Interviewer: The target is a MarR family DNA-binding transcriptional regulator from Orenia metallireducens, possibly just one domain of it.

Target sequence: MIRERIGKYLSMIRRAHAALLDKKLEPYDISHGQIFLLMSLYRREGVCQHSLCQTYNLNKSAVSKGIKKLEAVGFIIKEADLDDRRKRVLYLTAKAKEFKPRFIKILDSVESEMKEGLTQDELENYLITTKKMYENLKNKLDN

Starting nanobody: DVQLQASGGGSVQAGGSLRLSCVASQNISSFDVLGWYRQVPGSQRERVALIAGDVAAYAGSVEGRFTISRDNAKNSIYLQMNNLKPEDSAVYYCRATGDDIYWGQGTQVTVSS

A model of the two together, with the target as the first chain:
Amino acid sequence: MIRERIGKYLSMIRRAHAALLDKKLEPYDISHGQIFLLMSLYRREGVCQHSLCQTYNLNKSAVSKGIKKLEAVGFIIKEADLDDRRKRVLYLTAKAKEFKPRFIKILDSVESEMKEGLTQDELENYLITTKKMYENLKNKLDN
Amino acid sequence: DVQLQASGGGSVQAGGSLRLSCVASQNISSFDVLGWYRQVPGSQRERVALIAGDVAAYAGSVEGRFTISRDNAKNSIYLQMNNLKPEDSAVYYCRATGDDIYWGQGTQVTVSS
């Protein structure tokens, strides 16, 4: 019987993962908070700010702060939509496109460090178990 | 009301160069984003290049061939177009975005094979 709360270690892992990402991203003046936005934009430019919040169920304030950070470091341009001037669409700059290989290498490096000493079976069991826990929580929030 | 006057279009052979200019009736440093768009008849306008402050973004189809720039002293925005291809043929429009959005009237670029 497991006596410790699973939520304790989820919180500790999340914080440690974020801190390591922040350390590696610091030379580029971004933090772990912009990773999701950059990955979304590397996949598809011209995404409207509102669509990011809806598609990924993210807090509007957090998305807005992340966009401002990416603008400040020169990674994106936020421009008015052609058809609806109230909408803002996001475009990657040349600087951001040149950064992509380094960004992916950083993400891969942290992923590798987190997996050190784990067997393939341990990793597979972890993924199956954590996906199941996510579905349990998601089902409670949907009601 | 802000007016944008685009010029510099014309006809060139494939591989040639053109430089488009857009002159604003007021200080361009007051706008958040300046840009060039293009349109082929029967299609939507599409983004070609944007500039905000000193950073630029380009459509993938023109990256490495086109360069957007600005000269605040002349209230002008430029698009240097190198290694032109027939698919670059279009009417090119400058755009300025601030509190409102302003469009130039367009300049025709025709690239023959």

Designer: All structures and outcomes here are computed, not measured.

Interviewer: Numbering each chain sequentially, take A57S in the nanobody's CDR2. A57 only grazes target I77, Y91, L92 and T93. What happens?

Designer: Predicted binding is far weaker, and no reliable pose emerges. Such light contacts don't explain so large a loss, though a hydroxyl may be unwelcome beside these mostly nonpolar residues.

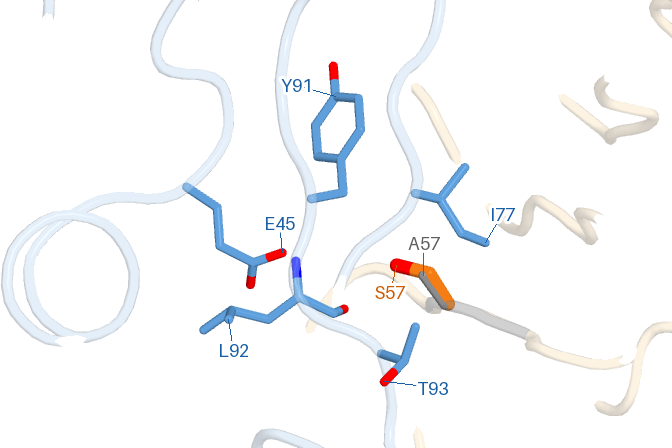
A57S laid onto the parent's pose near target I77, Y91, L92 and T93, with the old side chain gray, the new orange and target residues blue. Here and below, any dashes link polar atoms that lie close in one sampled model; some don't hold up in repeat predictions, and the text doesn't count them.

Interviewer: And A52S+A57S? A52, also in CDR2, rests against target I77.

Designer: It scores far below the parent, again without a dependable pose. A57S does that alone, so we learn little about A52S.

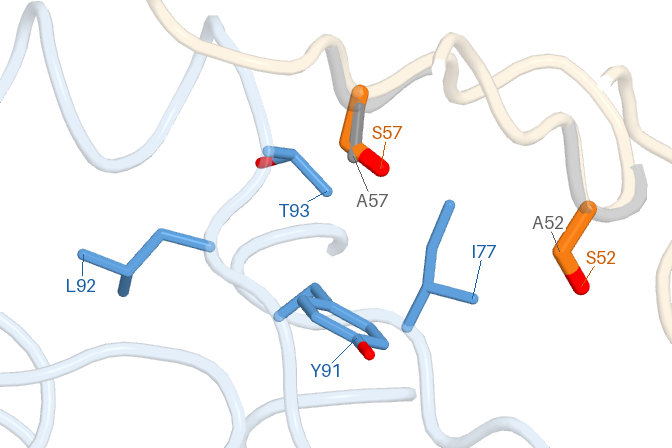
A52S+A57S laid onto the parent's pose, with target I77, Y91, L92 and T93.

Interviewer: What about V55N? This CDR2 valine lies against target G74, I77 and T93.

Designer: It is predicted to improve binding, and becomes the parent. N55 keeps target G74 and T93 but leaves I77. A polar amide may suit this spot beside a loop glycine and a threonine, although no new hydrogen bond appears to explain the gain.

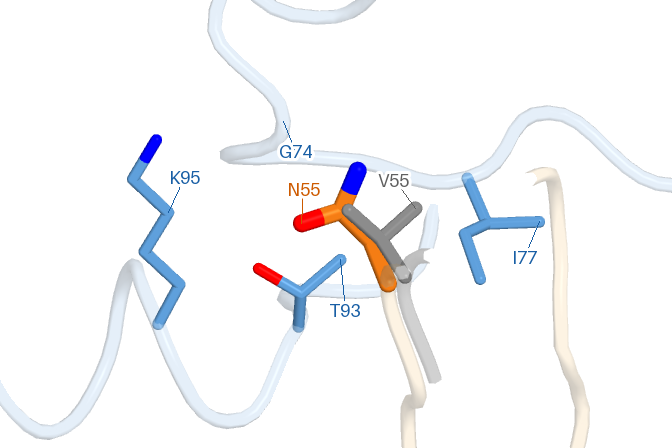
V55N with target G74, I77, T93 and K95.

Interviewer: Next is I51L+N55S, both in CDR2. I51 brushes target I77, while N55 meets target G74 and T93.

Designer: The pair is predicted to weaken binding sharply, leaving the placement uncertain. Serine may be too short to keep the asparagine's contacts, or leucine may shift CDR2. The two can't be separated here.

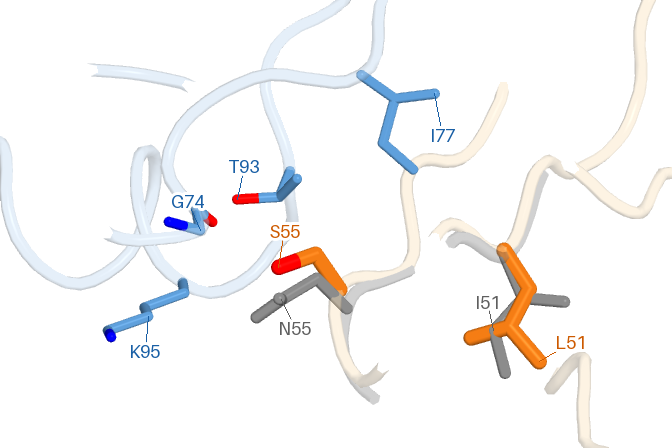
I51L+N55S laid onto the parent's pose, with target G74, I77, T93 and K95.

Interviewer: How does A57S fare with N55 in place? A57 now also skims target A94.

Designer: Predicted binding is again much weaker, with no trustworthy pose. The change at binder position 55 doesn't make serine acceptable at 57.

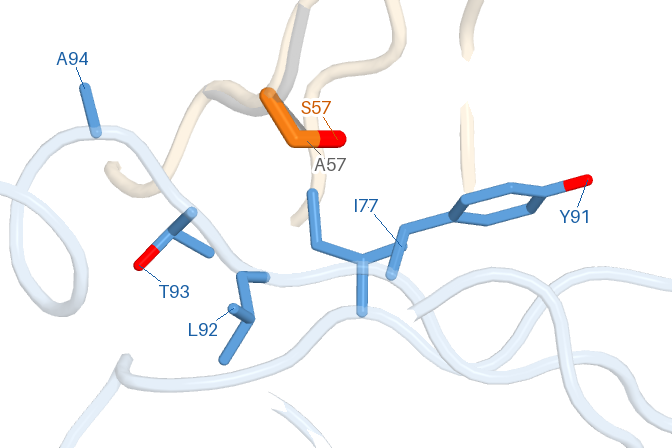
A57S laid onto the parent's pose, with target I77, Y91, L92, T93 and A94.

Interviewer: Then A57P+D100E? Alongside that same alanine, it changes a CDR3 aspartate that forms a salt bridge with target R85.

Designer: This variant falls far below the parent in predicted binding and has no settled pose. Glutamate keeps the charge but adds length. Proline restricts the backbone and could disturb neighbouring binder A56, which makes a backbone hydrogen bond with target A94. Either mutation could be responsible.

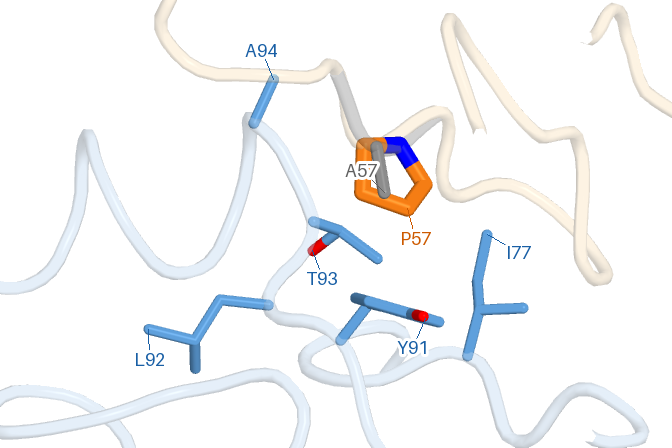
A57P laid onto the parent's pose, with target I77, Y91, L92, T93 and A94.

Interviewer: Consider V33E+I51V. V33, in CDR1, sits against target I77 and E79, and I51 just reaches target I77.

Designer: Together they are predicted to impair binding severely, and the pose is unreliable. I suspect V33E, which would bring a negative charge beside the target's acidic E79 and nonpolar I77, but this variant doesn't isolate it.

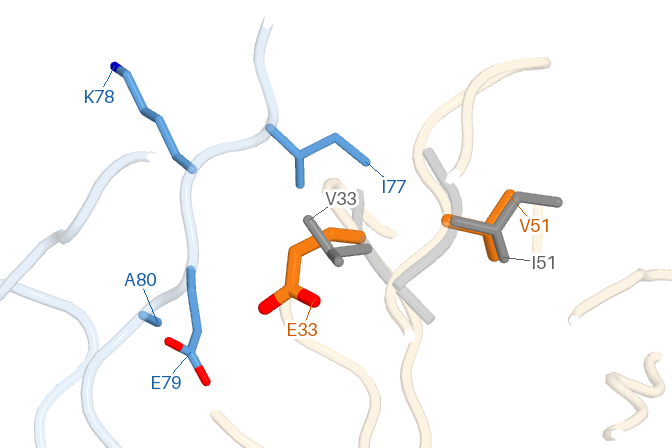
V33E+I51V with target I77, K78, E79 and A80.

Interviewer: What does V33I do at that same contact?

Designer: It scores far below the parent, with no convincing pose. Isoleucine is nonpolar and branched like valine, with just one more carbon, so the space against target I77 and E79 may be tight.

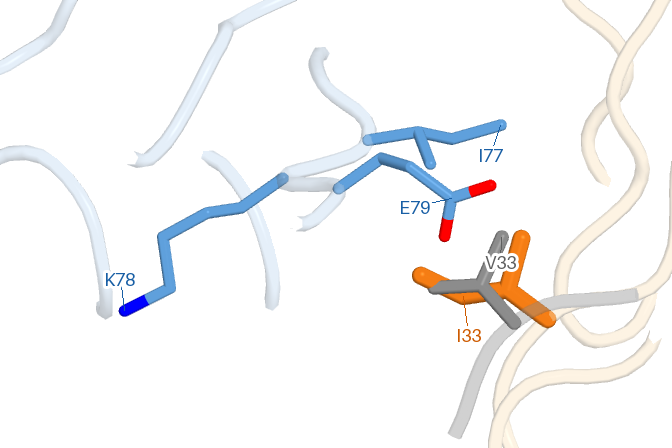
V33I with target I77, K78 and E79.

Interviewer: Now L50R+D99E. L50, in CDR2, nestles against target I77, E79 and Y91. D99, in CDR3, has no lasting target contact.

Designer: Predicted binding drops steeply, and the nanobody can't be placed with confidence. Arginine might seem a partner for target E79, but it would also put a long, charged side chain against I77 and Y91. That is the likelier cause, though D99E can't be excluded.

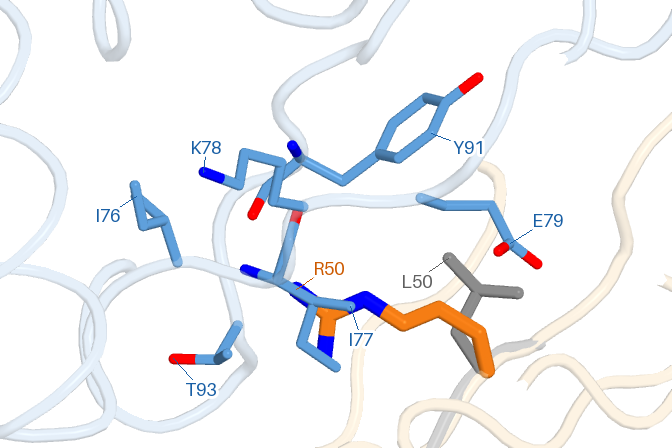
L50R laid onto the parent's pose, with target I76, I77, K78, E79, Y91 and T93.

Interviewer: And A57T+Y58T? Next to A57, binder Y58 makes only glancing contact with target E45 and K97 in this parent.

Designer: They are predicted to diminish binding greatly, with no clear pose. Threonine adds a hydroxyl and a branch at 57, while 58 loses its aromatic ring. Serine, proline and threonine at 57 all appear in much poorer variants, suggesting a need for alanine's small size, but only serine is tested alone.

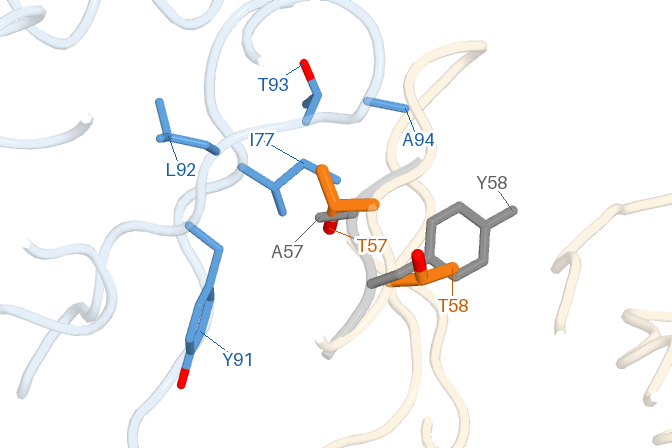
A57T+Y58T laid onto the parent's pose, with target I77, Y91, L92, T93 and A94.

Interviewer: What about V33G+I101M? V33 touches target I77 and E79, and I101, in CDR3, leans on target A80 and R85.

Designer: The variant scores below the parent. G33 loses target I77 and hardly reaches E79, while M101 trades target A80 for L82 and keeps R85. Binder R95 gains a hydrogen bond to the backbone of target D81, but binder T97 loses its bond to target E79. A gap left by the valine could explain the decline, though methionine may contribute.

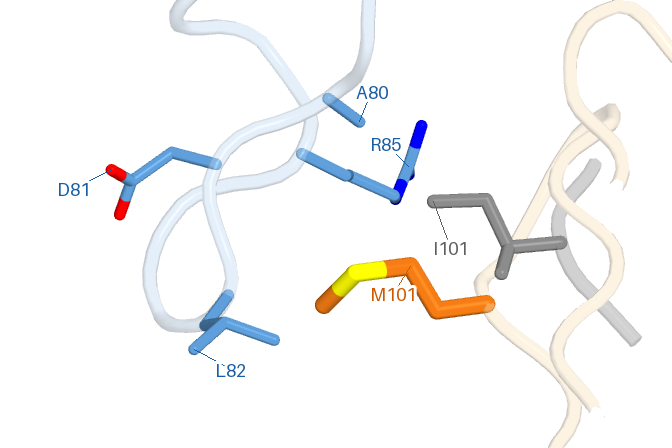
I101M with target A80, D81, L82 and R85.

Interviewer: How about I51V alone, at that light contact with target I77?

Designer: Predicted binding is essentially unchanged, and the parent stays. V51 still brushes target I77, so the missing carbon seems unimportant. This also points to V33E as the main trouble in V33E+I51V.

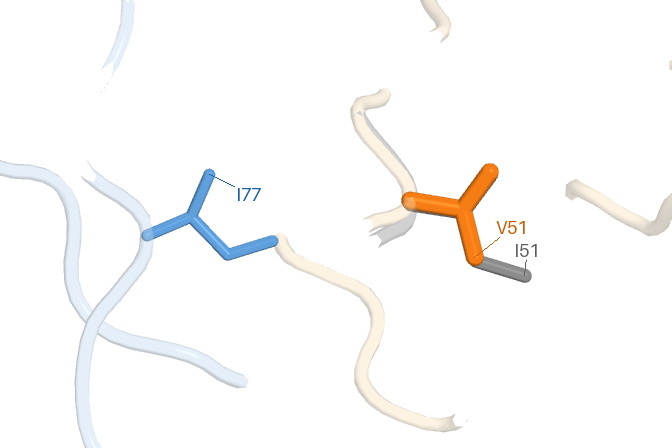
I51V with target I77.

Interviewer: Take L50A+Y58K. The leucine spans target I77, E79 and Y91, and the tyrosine skims target E45 and K97.

Designer: Binding is predicted to be far weaker, and no pose is dependable. Alanine would remove most of the leucine's packing, and lysine could be repelled by target K97. Their shares of the loss are unknown.

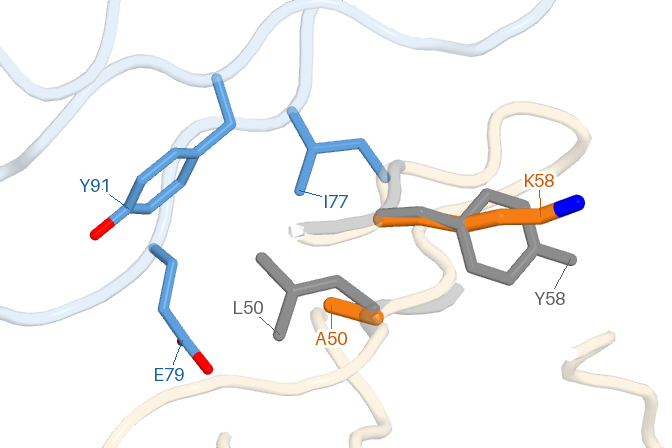
L50A+Y58K laid onto the parent's pose, with target I77, E79 and Y91.

Interviewer: And L50V by itself, facing the same three residues?

Designer: It is predicted to weaken binding. V50 holds on to target I77 but loses E79 and Y91. Valine is still hydrophobic, yet apparently too short to bridge these neighbouring strands.

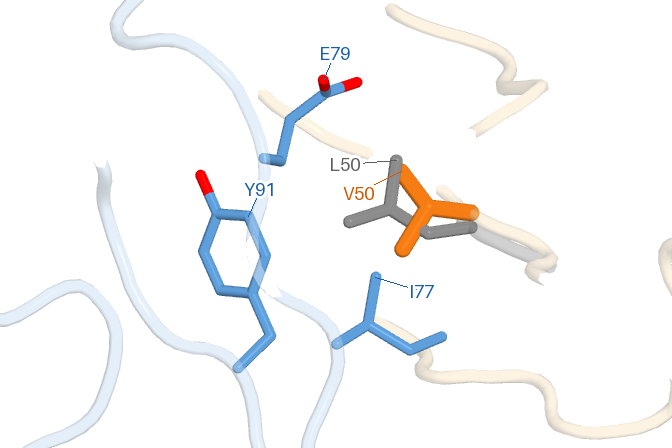
L50V with target I77, E79 and Y91.

Interviewer: Next, A52S+I101V. A52 contacts target I77, and I101 contacts target A80 and R85.

Designer: The pair is predicted to strengthen binding, and both mutations carry forward. S52 still meets target I77, V101 keeps only target R85, and binder R95 gains a hydrogen bond to the backbone of target D81. The smaller valine may let CDR3 settle against that loop. However, the same bond appears with V33G+I101M, so it guarantees nothing, and neither mutation can take the credit alone.

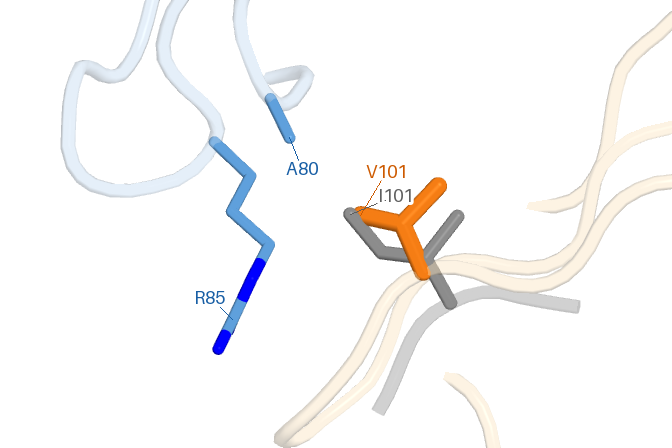
I101V with target A80 and R85.

Interviewer: What does L50F do in this parent, where the leucine still covers target I77, E79 and Y91?

Designer: Predicted binding is weaker. F50 keeps target E79 and Y91 but loses I77, and binder N55 loses its contact with target T93. The bulky ring may nudge CDR2 out of place. Of the side chains tried here, only leucine is seen to reach all three partners.

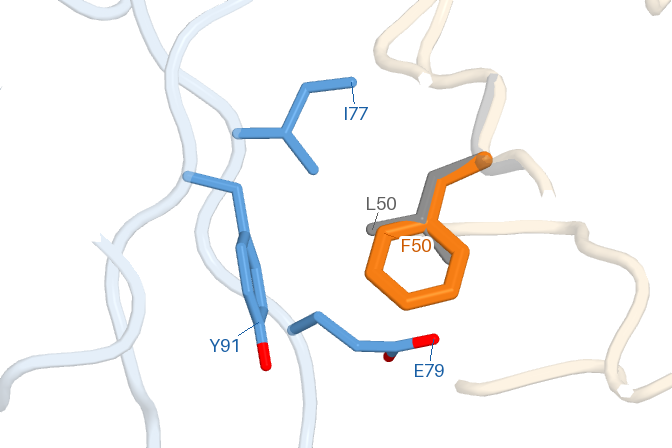
L50F with target I77, E79 and Y91.

Interviewer: Which design comes out best overall?

Designer: The one carrying A52S+V55N+I101V. It scores far above the starting nanobody, although its predicted interface is only moderately confident.

Final sequence: DVQLQASGGGSVQAGGSLRLSCVASQNISSFDVLGWYRQVPGSQRERVALISGDNAAYAGSVEGRFTISRDNAKNSIYLQMNNLKPEDSAVYYCRATGDDVYWGQGTQVTVSS

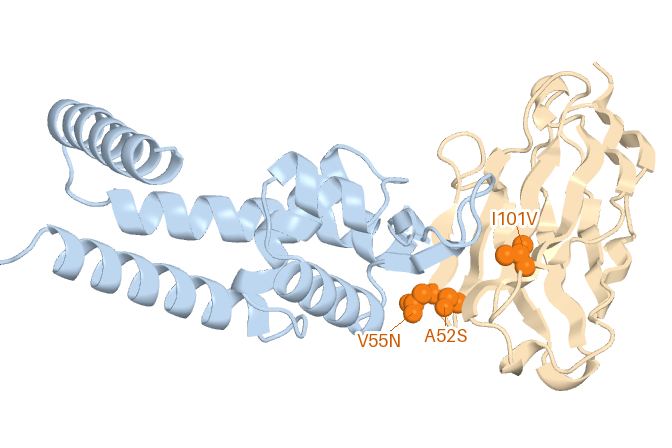
The whole final complex, with the target pale blue, the binder pale orange and side chains that differ from the start as orange spheres.

Interviewer: So what does this target want from a binder?

Designer: The predictions favor closely fitted nonpolar side chains over the target strands bearing I77, E79 and Y91. On the binder, that means valine at 33, leucine at 50 and alanine at 57. They prefer asparagine to valine at 55, beside target G74 and T93, and favor serine at 52 together with valine at 101. Position 51 accepts isoleucine or valine.

Around that core, the modelled interface pairs opposite charges: binder R47 with target E45, binder E63 with target K97, binder R95 with target E79, and binder D100 with target R85. Binder Y37 and T97 hydrogen-bond to target E79, the backbone of binder A56 bonds to that of target A94, and binder Y37 and W103 rest on target L82. These contacts look worth keeping, though none is tested by a single mutation.

The predictions argue against a hydroxyl at binder position 57, extra bulk at 33, and a smaller or larger side chain at 50. Less directly, they disfavor charge at 33 or 50 and glycine at 33. Even a lightly touching residue can matter greatly here, so a conservative swap shouldn't be assumed harmless.